# Side-chain replacements in a minibinder against 4a-hydroxytetrahydrobiopterin dehydratase

A phenylalanine on a β-strand, flanked by a helix and an arginine-bearing loop, marks this site on 4a-hydroxytetrahydrobiopterin dehydratase from Synechococcales. All structures and binding outcomes here come from computation, not experiment.

Target sequence: MEQPWTQRSRPERLERRLEFESYEATRDFLDRLGSLCEEHKRFPDISFGRTYVNLTLRPESDDAPLGDGDQSFAGAIDTLTA

Starting 72-residue minibinder: GGAEEEAAAPPASSKRSPEDRRFPLRYVARGRPFVEDKGRARRVSVAAFRAAAERHPEYRDLALALLRLVKQ

A model of the two together, with the target as the first chain:
């Protein structure tokens, strides 16, 4: 079942790892994510391989806690995977 | 010269497969592309990131898709 985001500390962040069945599925997700980031004007930290993507959402300030904007963006990303 | 020594805190690189760690293209952080250089993330220009993507066909389309995430 879905396990969308893991909340971490030091620093405060949301992390999600997505695994895909193919290179093309991975690419398609990144394309959709690009459009979403432009719409929301938020850009996650991303690392990738041929069949996976690791996403990190961080507060806008290094000392701040995660805020409503971070949670809302995470939810928007979740809609891309549903 | 006037090198930029700005480094963003990288995401946890241990979550990448060992094979992918040898690939110099790593990630986009805060809307900027980075490459891995000897285990360290180094910010690069869009042009440098694209050129590196073109040299690695097994990651090319993924890396090019990530360039859409780059804040211009």
């Amino acid at each position: 079942m879905e396990q969308p985001w893991t909340q971490r500390s030091r620093p405060e962040r949301l992390e999600r790892r997505l695994e895909f069945e193919s290179y093309e599925a991975t690419r398609d997700f990144l394309d959709r994510l690009g459009s979403l980031c432009e719409e929301h004007k938020r850009f996650p930290d991303i690392s990738f391989g041929r069949t996976y993507v690791n996403l990190t959402l961080r507060p806008e300030s290094d000392d701040a806690p995660l805020g409503d904007g971070d949670q809302s963006f995470a939810g928007a990303i979740d809609t891309l995977t549903a | 010269g006037g090198a930029e020594e700005e480094a963003a805190a990288p995401p946890a690189s241990s979550k990448r497969s060992p094979e992918d760690r040898r690939f110099p293209l790593r990630y986009v952080a805060r809307g900027r592309p980075f490459v891995e250089d000897k285990g360290r993330a180094r910010r690069v220009s869009v042009a440098a990131f694209r050129a590196a993507a073109e040299r690695h066909p097994e990651y090319r389309d993924l890396a090019l898709a990530l360039l859409r995430l780059v804040k211009q």

## 1. S14F/Y27F/Y59I

S14F/Y27F/Y59I rates as a large gain in predicted binding over the start. In a binder loop, S14 has no steady partner, whereas F14 covers target D45, I46, S47 and N54. Strand residue 27 stays against target S47. Loop residue I59 gives up a hydrogen bond to target R50 but packs on both R50 and F48. Added nonpolar burial may explain the gain, though no replacement is isolated. All three are carried forward.

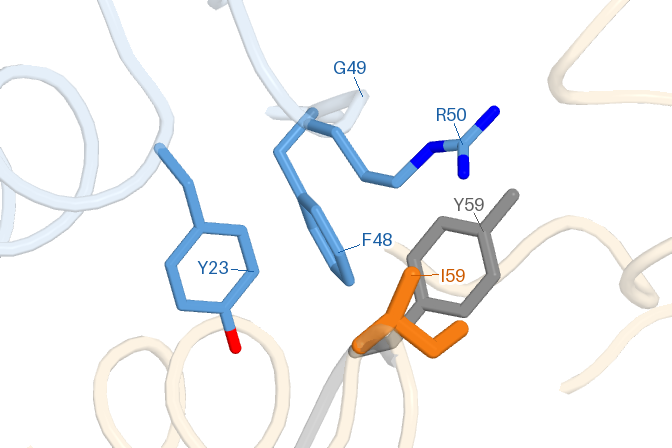
Y59I beside target Y23, F48 and R50, with the old side chain gray, the new one orange and target residues blue. In every panel, a dashed line is a polar contact in that particular model; the text goes by what most predictions agree on, which may be fewer bonds.

## 2. D20H/L62T

Following D20H/L62T, the binder is predicted to bind far more weakly. Loop residue 20 loses its salt bridge and hydrogen bond to target R50. In the binder's second helix, L62 fills a pocket of target Y23, T26, R27, L30, F48 and R50, of which the shorter threonine reaches only R27, L30 and F48. Either loss could matter, and neither replacement is kept.

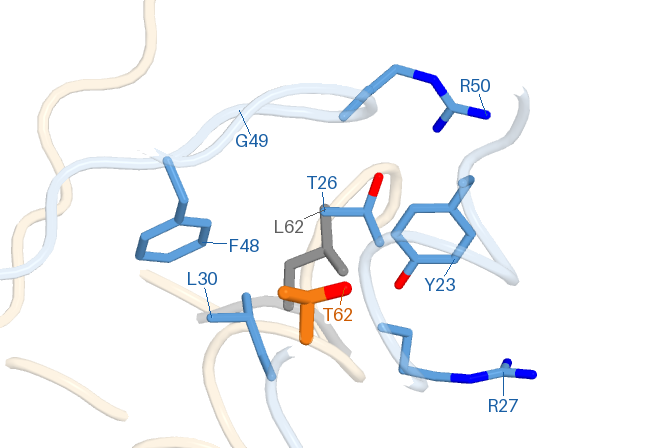
L62T among target Y23, R27, L30 and F48.

## 3. F14I/K15R/A29V

Against the best design so far, F14I/K15R/A29V loses on predicted affinity. Of the ring's four target partners, I14 retains only S47, while R15 loses the backbone hydrogen bonds to target R17 and N54. Strand residue 29 still meets target D45, so the cost probably lies in the loop.

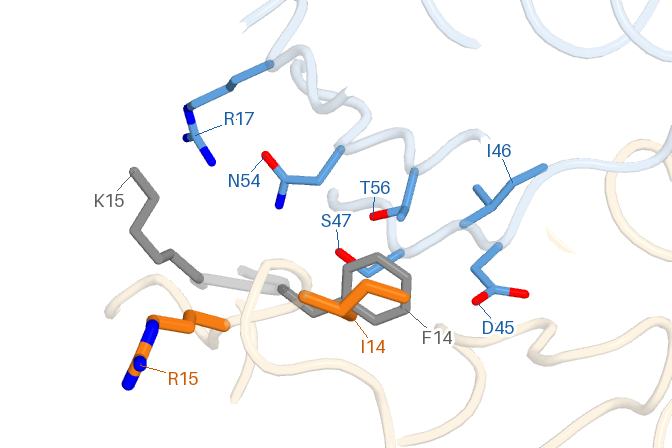
F14I/K15R near target R17, D45, S47 and N54.

## 4. F14Y/S17L/E58M

F14Y/S17L/E58M is modelled as weaker than the best design so far. Y14 touches only target S47, and L17 rests on target Y52 without the former backbone hydrogen bond. Loop residue M58 packs on target R50, which glutamate only grazes, but this apparently does not compensate.

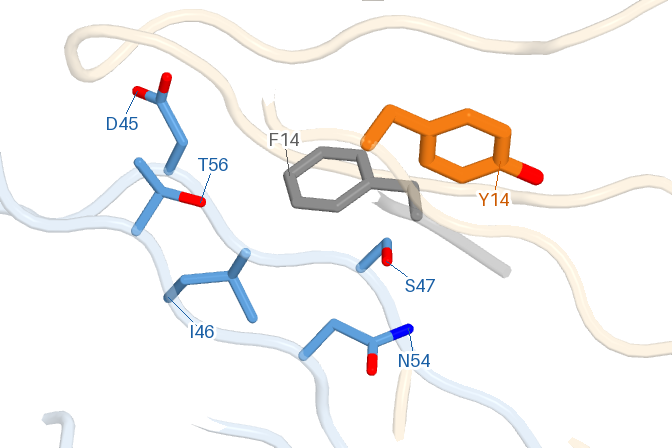
F14Y beside target D45, I46, S47 and N54.

## 5. L69F

L69F is a predicted winner for binding and is carried forward. Near the end of the binder's second helix, leucine contacts target L33, C37 and I46. Phenylalanine keeps these and adds G34, F43 and P44, suggesting that the larger ring better fills this mostly nonpolar hollow.

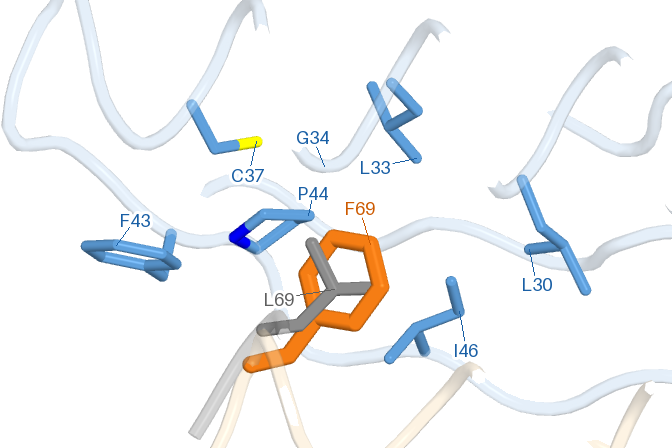
L69F among target L33, C37, F43, P44 and I46.

## 6. F14Y/R30Y

After F14Y/R30Y, binding is expected to weaken. Y14 keeps target S47 and N54 but loses D45 and I46, perhaps because the hydroxyl shifts the ring. Loop residue Y30 preserves the backbone hydrogen bond to target D45 and removes a like charge near target R58, yet forfeits the salt bridge to target D62.

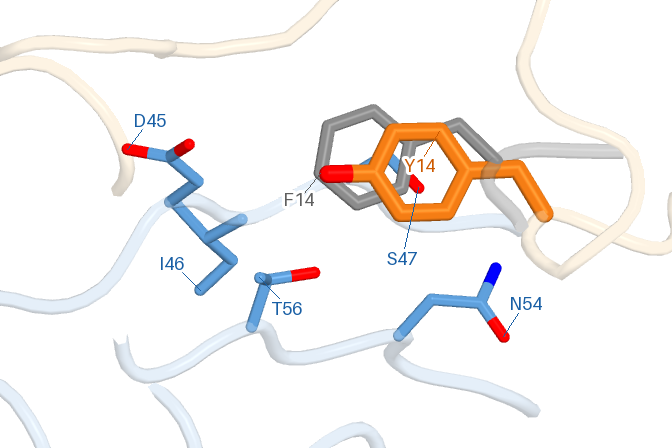
F14Y near target D45, I46, S47 and N54.

## 7. L62F/F69Q

Compared with the best design so far, L62F/F69Q loses heavily on computed affinity. The variant cannot be placed reliably on the target, so its contacts are unknown. Crowding at binder position 62 and loss of nonpolar packing at 69 are plausible causes.

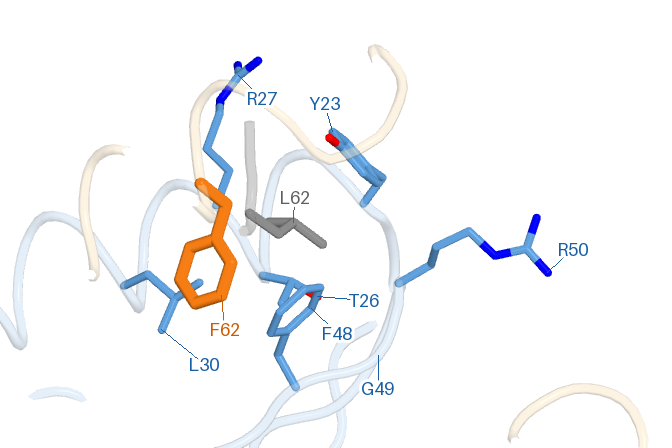
L62F, with the variant laid onto the earlier design's pose, near target Y23, L30, F48 and R50.

## 8. E19Y

E19Y comes out weaker in prediction than the best design so far. This binder loop residue trades a backbone hydrogen bond to target R50 for packing against it, and neighbouring D20 loses both its salt bridge and its hydrogen bond to that arginine. These losses may outweigh new contacts from binder S13, K15 and E58.

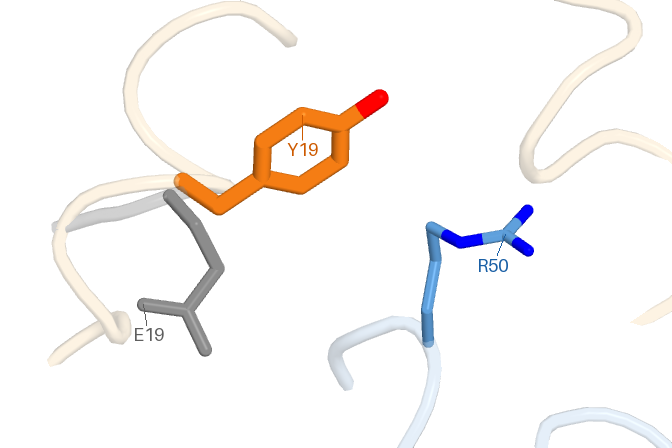
E19Y beside target R50.

## 9. F14T/R16Y

F14T/R16Y counts as a loss for predicted binding. Y16 lies against target Y52, which arginine only brushes, but the small T14 makes no lasting contact. Uncovering the target strand around S47 probably costs more than the tyrosine returns.

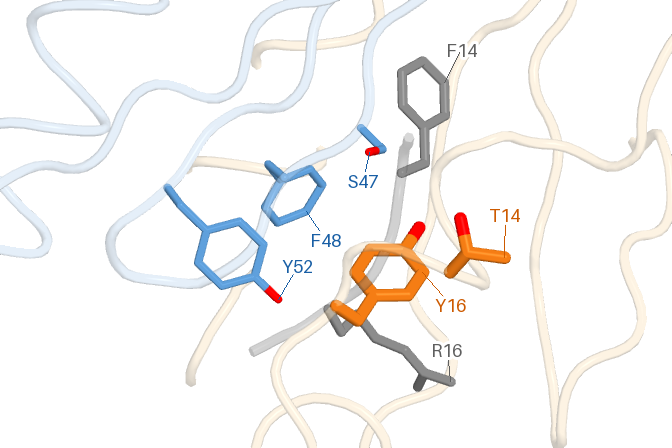
F14T/R16Y, with the old binder laid onto the new pose, near target S47, F48 and Y52.

## 10. L62Q

Following L62Q, the binder is predicted to bind about as strongly as before. Glutamine preserves most of leucine's packing and forms hydrogen bonds to the side chain of target Y23 and the backbones of Y23 and R50. These may offset the cost of burying an amide. Leucine is retained.

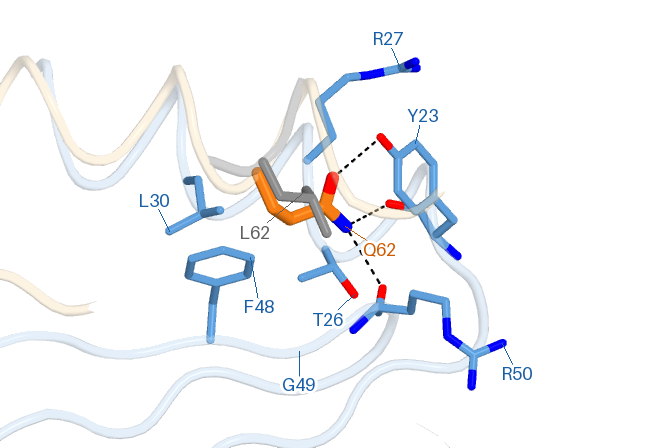
L62Q among target Y23, L30, F48 and R50.

## 11. D61G/L62N/L66I

Against the best design so far, D61G/L62N/L66I loses on modelled affinity. G61 removes a salt bridge to target R27 and may loosen the binder helix. N62 forms hydrogen bonds with target Y23, G49 and R50 but no longer packs against T26 or R27. I66 keeps leucine's contacts with target L30, I46 and F48.

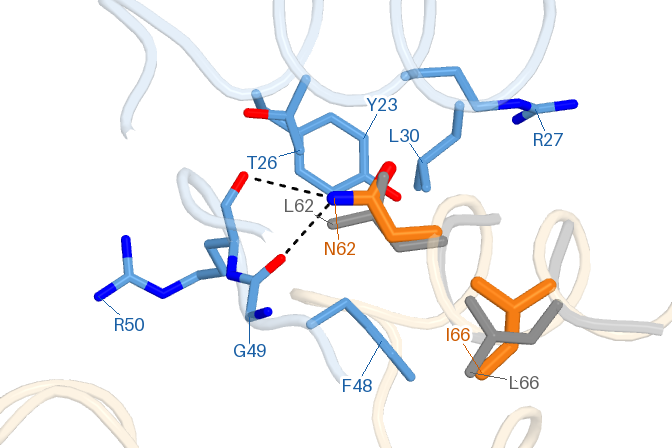
L62N/L66I near target Y23, R27, L30 and F48.

## 12. A29I/L62F

A29I/L62F is computed to bind far more weakly than the best design so far. Residue 29 still touches target D45. F62 gains target G49 but loses L30, while binder I59 and A65 part from target F48 and L30, respectively. The ring may be too bulky, pushing its neighbours away.

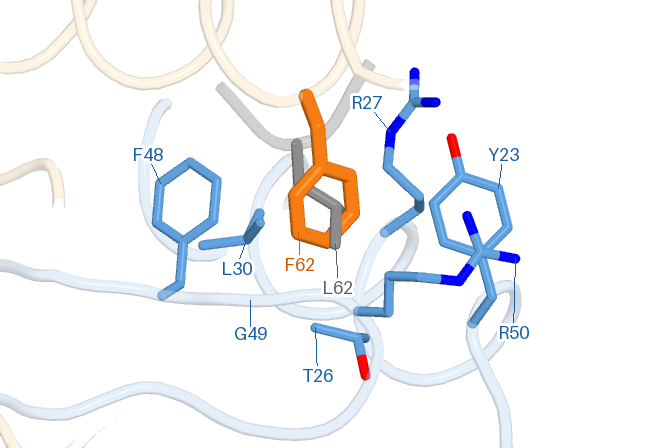
L62F among target Y23, L30, F48 and G49.

## 13. D20E/L62N/R68K

D20E/L62N/R68K rates as a large loss in predicted binding. E20 leaves target R50 for Y52, and N62 brings a short polar group into the pocket, bonding to the target backbone. On the binder helix, K68 forms a salt bridge with target D31 in place of arginine's broader network with D31, G34, S35 and E38. The three effects cannot be separated.

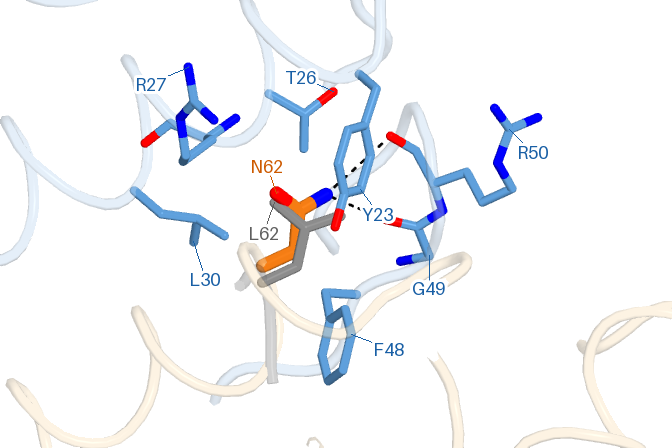
L62N beside target R27, F48, G49 and R50.

## 14. F14Q

With F14Q, binding is expected to be far weaker. Glutamine holds none of the ring's contacts with target D45, I46, S47 and N54, and binder E19 loses its backbone hydrogen bond to target R50. This single replacement is the clearest evidence that F14 anchors the loop, probably by laying a flat, nonpolar face on the target's strands.

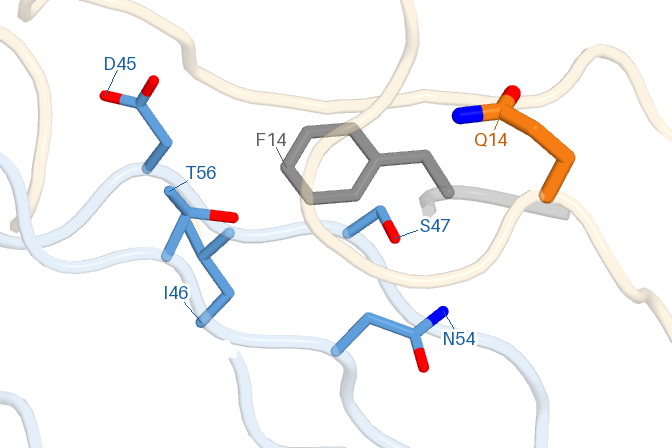
F14Q near target D45, I46, S47 and N54.

## 15. R22D/D61L/L62I

Relative to the best design so far, R22D/D61L/L62I loses substantially on predicted affinity. Loop residue D22 removes a like charge near target R50 but scarcely reaches it. L61 exchanges the salt bridge to target R27 for packing and a backbone hydrogen bond to target Y23, while I62 loses contact with target R50. The missing charge pair and isoleucine's β-branch may both contribute.

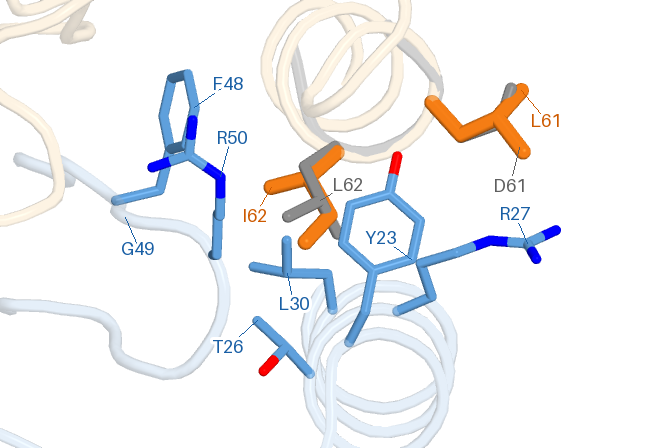
D61L/L62I near target Y23, R27, F48 and R50.

## 16. S17R/R26F

S17R/R26F is predicted to bind more strongly than the best design so far, and both replacements are kept. The new loop arginine retains serine's contacts with target Y52 and adds a salt bridge to target E19 and a hydrogen bond to target T51. These may outweigh trading a hydrogen bond with target R17 for a like-charge approach. Binder D20 loses its salt bridge to target R50 but gains G49 and Y52. Strand residue 26 meets target F48 before and after, and its new ring may also help.

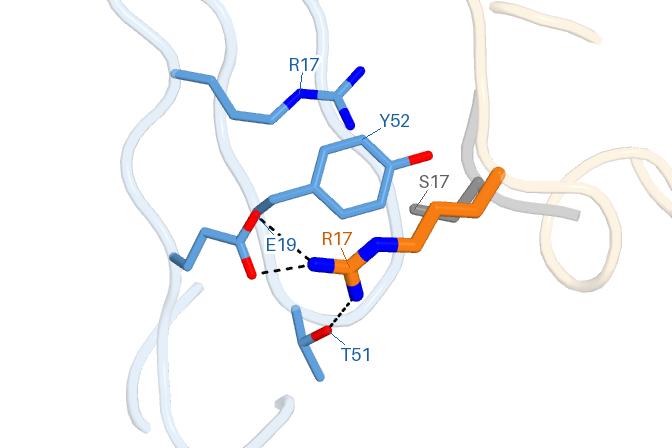
S17R beside target R17, E19, T51 and Y52.

## What the target wants from a binder

The best design overall combines S14F/S17R/R26F/Y27F/Y59I/L69F. Its modelled interface is confident, and its predicted binding is far better than that of the start.

Final sequence: GGAEEEAAAPPASFKRRPEDRRFPLFFVARGRPFVEDKGRARRVSVAAFRAAAERHPEIRDLALALLRFVKQ

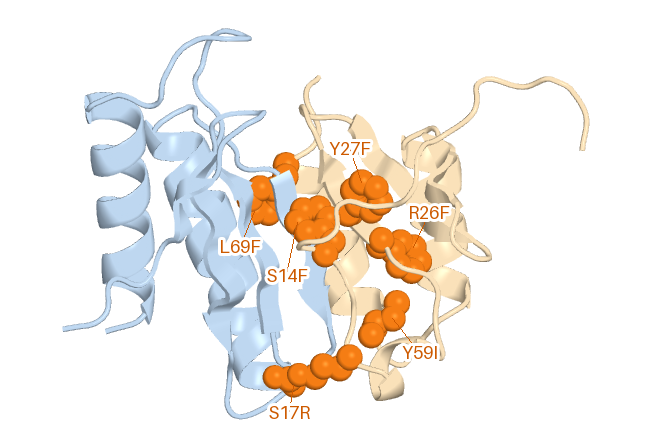
The final complex, with the target pale blue, the binder pale orange and side chains that differ from the start as orange spheres.

The predictions favor three binder anchors: phenylalanine at 14 across the target's strands, phenylalanine at 69 in the hollow by target C37 and F43, and leucine at 62 between target Y23, L30 and F48, where glutamine does about as well. Around them, binder F26, I59 and L66 surround target F48, and binder V28 pairs with the backbone of target I46. At the rim, the favored design has arginines at 17, 30 and 68 facing target E19, D62 and E38, and aspartates at 20 and 61 facing target R50 and R27, although none of these is tested alone.

The predictions argue against glutamine at binder position 14 and tyrosine at 19. Less directly, since other replacements accompany them, they also disfavor isoleucine, threonine or tyrosine at 14, and aromatic, β-branched or short polar side chains at 62.